The target is the Hypp6079 protein.

Target sequence: MSKRLHRHADCLRVLSKANPKLRKAILSSVPNDLLKSICDCSHNVLSGNIRLTPGQKRGLSRHKNTLRQLSNKKIPLSRKRRTLIQKGGFLSLLLSPIISAITSLFGGRK

Starting nanobody (the binder), numbered sequentially along its chain: QVQLVESGGGLVQAEGSLRLSCLVSGDNTSLWNVGWYRQAPGKQREFVARIILFDDTEYADSVRGRFTISKDNSKKTLYLQMGSLQPEDTAVYYCRLNQGGTYWGQGTQVTVSS

Modelled complex:
Amino acid sequence: MSKRLHRHADCLRVLSKANPKLRKAILSSVPNDLLKSICDCSHNVLSGNIRLTPGQKRGLSRHKNTLRQLSNKKIPLSRKRRTLIQKGGFLSLLLSPIISAITSLFGGRK
Amino acid sequence: QVQLVESGGGLVQAEGSLRLSCLVSGDNTSLWNVGWYRQAPGKQREFVARIILFDDTEYADSVRGRFTISKDNSKKTLYLQMGSLQPEDTAVYYCRLNQGGTYWGQGTQVTVSS
């Protein structure tokens, strides 16, 4: 897990539990560094760095194209912000296992 | 808890073909973030190909277009179809799984004669 994920862990926790109105407000105003942390979450999930339950995999599979977009470094952050604002209903599915992994990784060194 | 067993290596002439298999066993294991690495004598182990979450495939540039990675979930088996083989493809090929932890197989030797 990156220093960026640590730096934003509290905001990611808030975002994962936010209702749609609050989520859109947060996503509209957050700095690029937080946006990059959400993109890091997508990359870690797709690359197998995060343990997922079968239910988490199934839930995330409905959003695989968005996860691919967030993980693609060639796509500008402004487009990713727009996508997250419009299609951000999956964020709790993405962020939950990441938040759990942050806690677990501090118990052991990589 | 997770075991990877490679097979299908052997001696083949240049321009030939070979198919490697990797049997993945262990509880609650599914075939994602599984792939192939190789190590030639005197060289570092290098990435060849992998299947990541949602079945996207990734290939090293040196094998793109010649090698095809695939899987059979019911048999818990990962495959590497190697075509247009060249002497520089000679290596021990290793199966790797990374799902919050990394597991390696023992390797299978591929030797391509000129």

All structures and binding outcomes here were computed by a model, and none was measured.

Trial 1 made the change I52->L in the binder's CDR2, a regression in predicted binding from the starting design. Isoleucine had only grazed the target's L46, yet with leucine the model could not place the binder confidently. So light a contact hardly explains the loss.

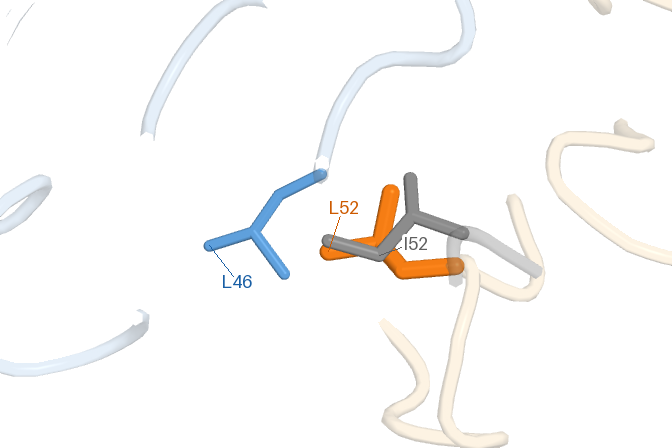
I52->L beside the target's L46, with the old side chain gray, the new one orange and target residues blue. Dashes in these pictures mark polar contacts in a single prediction; the description keeps to bonds found in a majority of the models.

In trial 2, the T102->S variant outperformed the running best in predicted binding and replaced it. Neither side chain at this CDR3 position kept steady contact with the target, but the binder's N98 gained a hydrogen bond to the backbone of the target's S47. Removing a methyl group may have helped indirectly, by letting the loop settle differently.

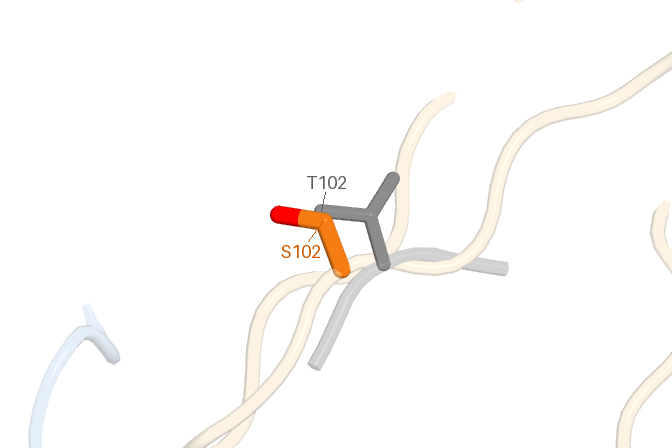
T102->S, with no target residue near enough to be drawn.

With R50->M in CDR2, the binder in trial 3 roughly kept its predicted affinity, and the running best stood. Arginine had rested against the target's S47 and hydrogen-bonded to it, whereas methionine only brushed it. The binder's N33 picked up hydrogen bonds to the target backbone at L46 and S47, which may have offset the loss.

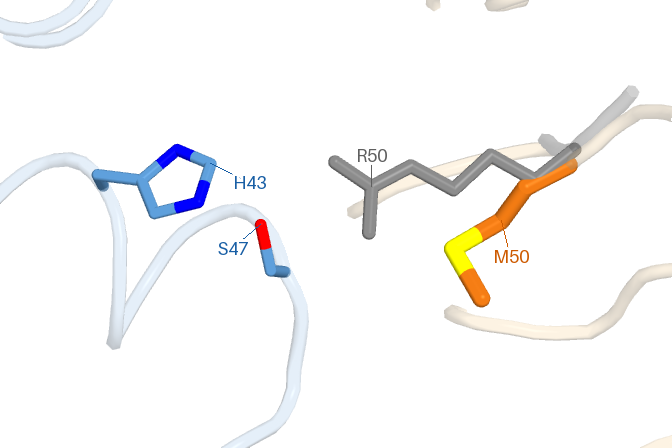
R50->M with the target's H43 and S47.

Trial 4, I52->A, was a step back in predicted binding. In the running best, isoleucine lay against the target's L46, which alanine could scarcely reach. The binder's R50 also lost its hydrogen bond to the target's S47, although the binder's L53 gained contact with the target's V45. Since leucine had also fared worse, isoleucine's particular shape may help support CDR2.

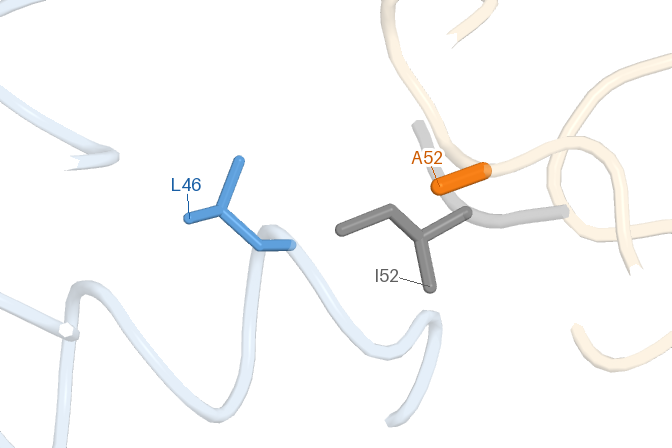
I52->A beside the target's L46.

The G100->R variant of trial 5 fell far short of the running best in predicted binding. This CDR3 glycine had made a backbone-to-backbone hydrogen bond with the target's G48, and arginine left no reliable pose. Such a close approach probably leaves little room for a long side chain, especially a positive one near the target's R51.

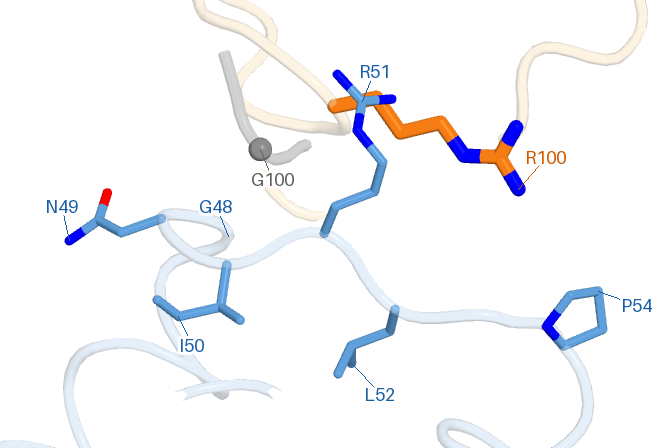
G100->R laid onto the earlier design's pose, with the target's G48, N49, I50, R51, L52 and P54.

In trial 6, L53->D in CDR2 cost the binder much of its predicted affinity. Leucine had nestled against the target's L46 and K57 while its backbone hydrogen-bonded to that of L46. With aspartate, the model found no convincing arrangement. A nearby lysine might seem to invite an acid, but this spot apparently needs a nonpolar partner.

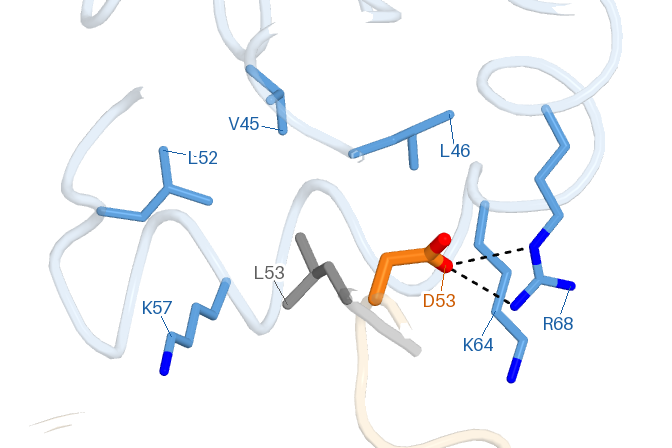
L53->D among the target's V45, L46, L52, K57, K64 and R68.

Trial 7, Q99->N in CDR3, brought a large predicted improvement and became the running best. Glutamine had only skimmed the target's G48 and R51, while asparagine, one carbon shorter, settled against R51. Over in CDR1, the binder's W32 gained contact with the target's L52, T53 and P54. The shorter amide may have let the binder sit more snugly along this target loop.

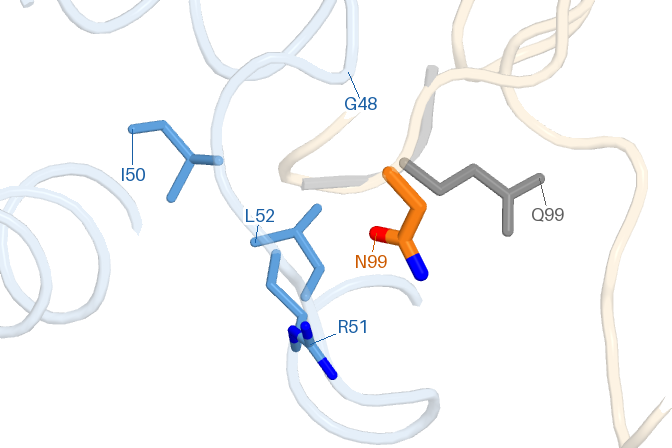
Q99->N with the target's G48, I50, R51 and L52.

The F54->R variant of trial 8 underperformed the running best by a wide margin in predicted binding. The CDR2 phenylalanine had lain across the target's L46, K57, L60, S61 and K64, with its backbone hydrogen-bonded to the target's R68. With arginine, the binder adopted a different pose. The new side chain met the target's D40, H43 and K73 and hydrogen-bonded to the backbone of S71, leaving its positive charge close to that of K73. The ring's original, lysine-flanked site probably suited arginine poorly.

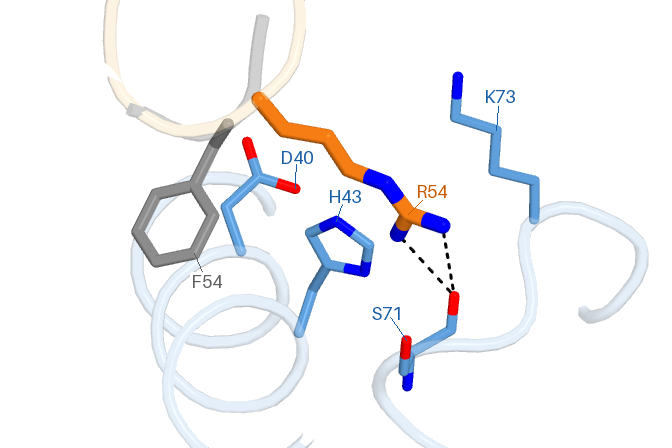
F54->R with the target's D40, H43, S71 and K73, the old binder laid onto the new pose.

With L53->V in trial 9, the binder's predicted affinity dropped sharply. Valine still touched the target's L46 and K57, but the backbone hydrogen bond to L46 disappeared, as did the contact between the binder's W32 and the target's T53. Being nonpolar was apparently not enough: valine is shorter and branches nearer the backbone, which may have shifted the loop.

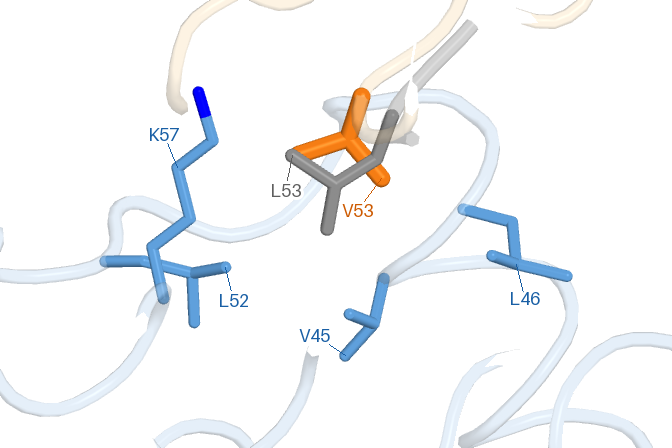
L53->V among the target's V45, L46, L52 and K57.

Trial 10, F54->S, was a large regression in predicted binding. Serine kept the backbone hydrogen bond to the target's R68, but of the surface the ring had covered, it reached only K64. The binder's W32 also lost the target's L52 and T53. Together with the arginine result, this suggested that the position depends on broad nonpolar contact.

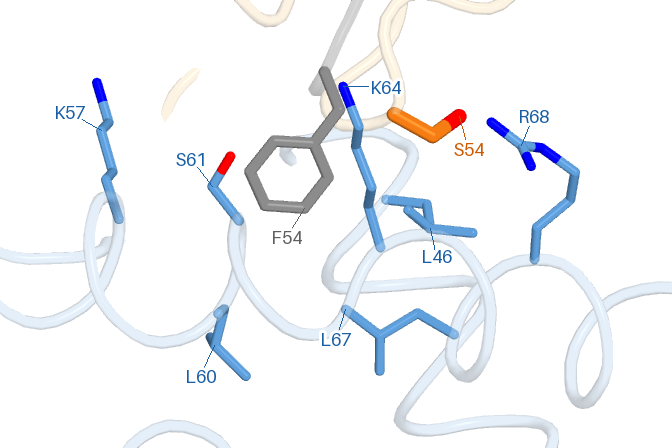
F54->S with the target's L46, K57, L60, S61, K64, L67 and R68.

In trial 11, the L53->F variant trailed far behind the running best in predicted binding. The ring preserved leucine's contacts and backbone hydrogen bond, and also reached the target's V45, L52 and L60. However, the binder's W32 lost the target's T53 and P54, and the binder's F54 traded the target's K57 for L67. The extra bulk seems to have won contacts by displacing its neighbors.

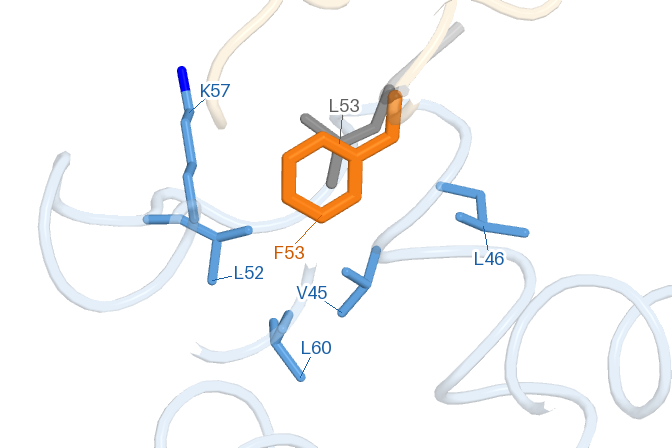
L53->F among the target's V45, L46, L52, K57 and L60.

The N33->D change in CDR1, in trial 12, caused a steep loss of predicted affinity. Asparagine had sat against the target's S47 and G48 and hydrogen-bonded to the G48 backbone. Aspartate gave no dependable pose. The two are nearly the same size, so the likely problem was burying a negative charge against an uncharged stretch of the target.

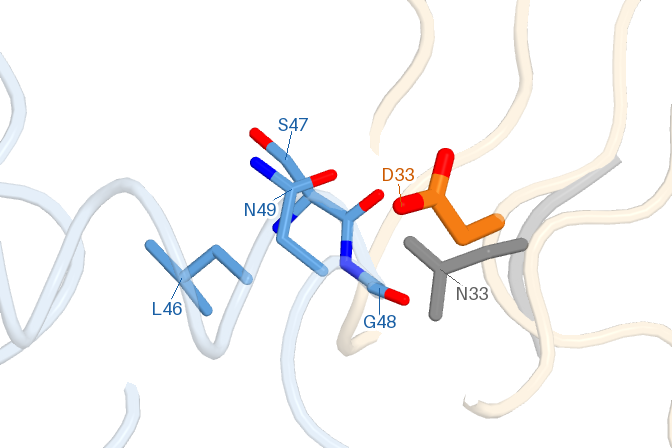
N33->D laid onto the earlier design's pose, with the target's L46, S47, G48 and N49.

Trial 13, L53->I, was a major setback in predicted binding. Isoleucine retained the contacts with the target's L46 and K57 and the backbone hydrogen bond, while the binder's N99 lost touch with the target's R51. That difference does little to explain so large a drop, though isoleucine shares valine's branching next to the backbone.

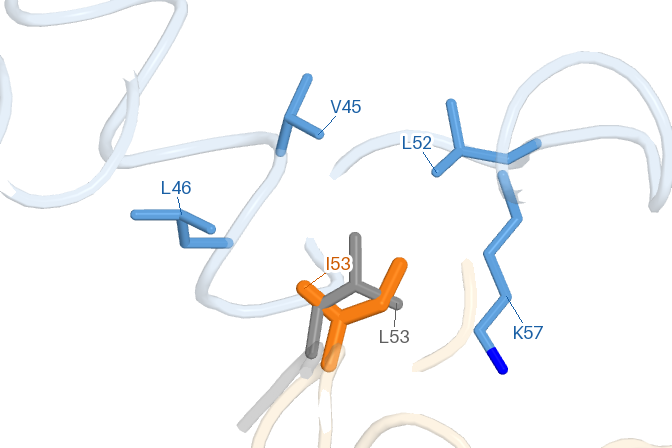
L53->I among the target's V45, L46, L52 and K57.

The N33->V variant of trial 14 beat the running best in predicted binding and was carried forward. Valine stayed against the target's S47 and G48 without asparagine's hydrogen bond, and the binder's L53 gained contact with the target's V45. A compact, uncharged fit seemed to matter more here than the hydrogen bond.

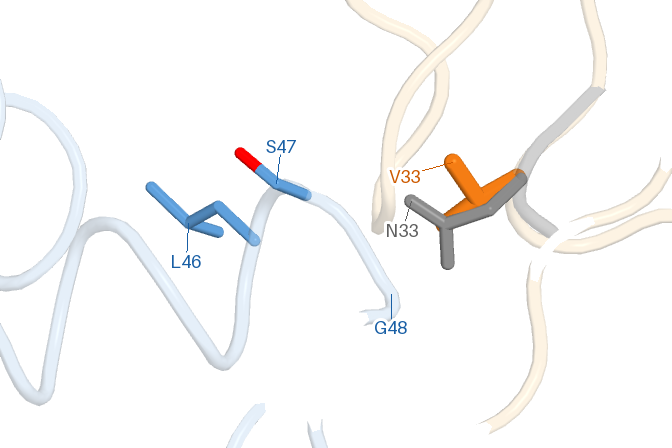
N33->V with the target's L46, S47 and G48.

With V33->L in trial 15, the binder lost a great deal of predicted affinity. Valine had fitted against the target's S47 and G48, but leucine left the model unsure where the binder belonged. Its longer nonpolar side chain was probably too bulky for the space.

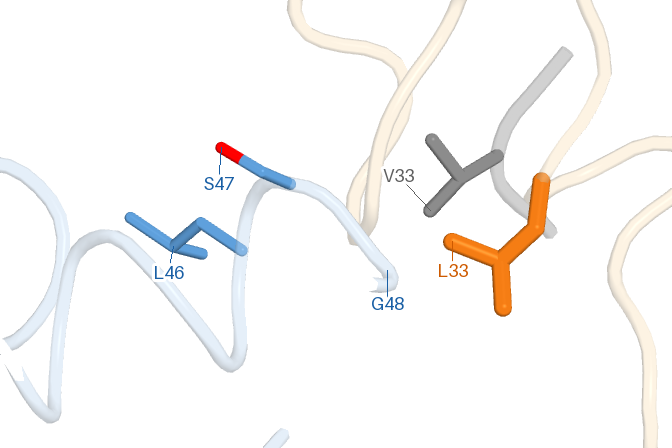
V33->L with the target's L46, S47 and G48.

Trial 16, N98->K in CDR3, left predicted binding about the same, so asparagine stayed. Like asparagine, lysine touched the target's G48 and hydrogen-bonded to N49 and the S47 backbone, though it lacked the bond to the G48 backbone. This position apparently could accommodate a longer, charged side chain that still donated hydrogen bonds.

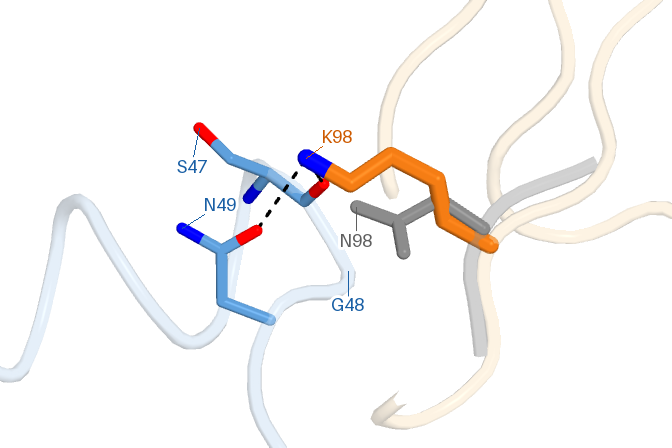
N98->K with the target's S47, G48 and N49.

Trial 17 revisited L53->D on the updated binder, and the variant far underperformed the running best in predicted binding. Leucine had contacted the target's V45, L46 and K57. In a different pose, aspartate touched L46 and formed a salt bridge with the target's R68, but lost the backbone hydrogen bond. The charge pair apparently could not make up for leucine's fit.

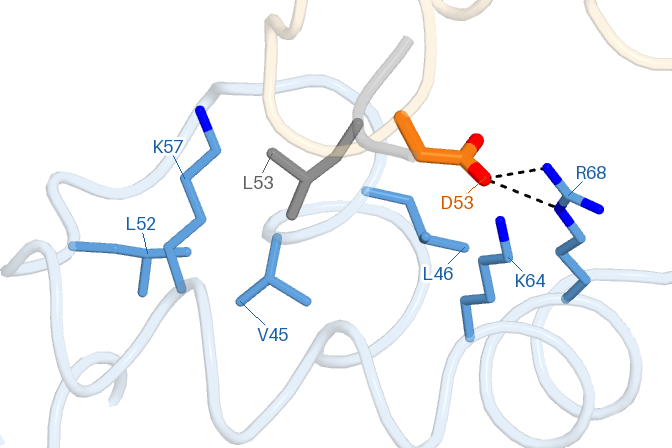
L53->D with the target's V45, L46, L52, K57, K64 and R68.

The best design overall came from trial 14 and carried T102->S, Q99->N and N33->V. It had a confidently modelled interface and far better predicted binding than the start.

Final sequence: QVQLVESGGGLVQAEGSLRLSCLVSGDNTSLWVVGWYRQAPGKQREFVARIILFDDTEYADSVRGRFTISKDNSKKTLYLQMGSLQPEDTAVYYCRLNNGGSYWGQGTQVTVSS

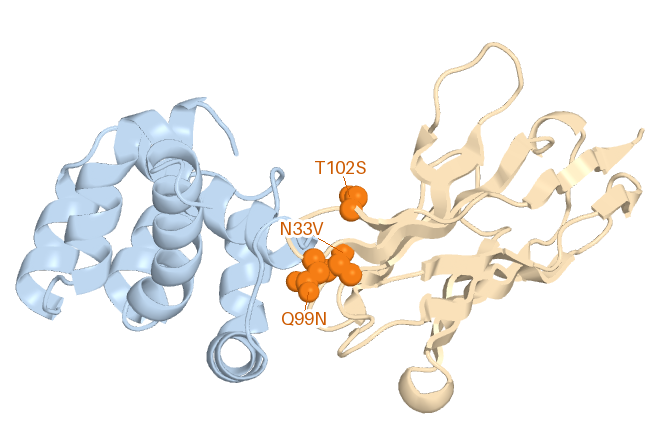
The final complex, with the target pale blue, the binder pale orange and side chains that differ from the start as orange spheres.

For this target, the predictions favor a closely fitted nonpolar CDR2. The binder's L53 sits against the target's V45, L46 and K57, its F54 covers the target's L46 and the helical face from K57 to K64, and its I52 adds contact with L46. Every replacement tried at these positions was predicted to bind worse, even close relatives. Alongside them, the binder's W32 rests on the target's L52, P54 and K57, and its D56 forms a salt bridge with the target's R68, though neither was varied.

Facing the target's S47 to N49 stretch, the predictions favor a compact valine at binder position 33, a hydrogen-bond donor at 98 and glycine at 100, while 50 tolerates methionine. The shorter N99 and S102 are also preferred, probably indirectly, since neither makes a clear target contact in the final model. The changes to avoid are aspartate at binder positions 33 or 53, arginine at 54 or 100, a small polar residue at 54, and extra bulk at 33 or 53.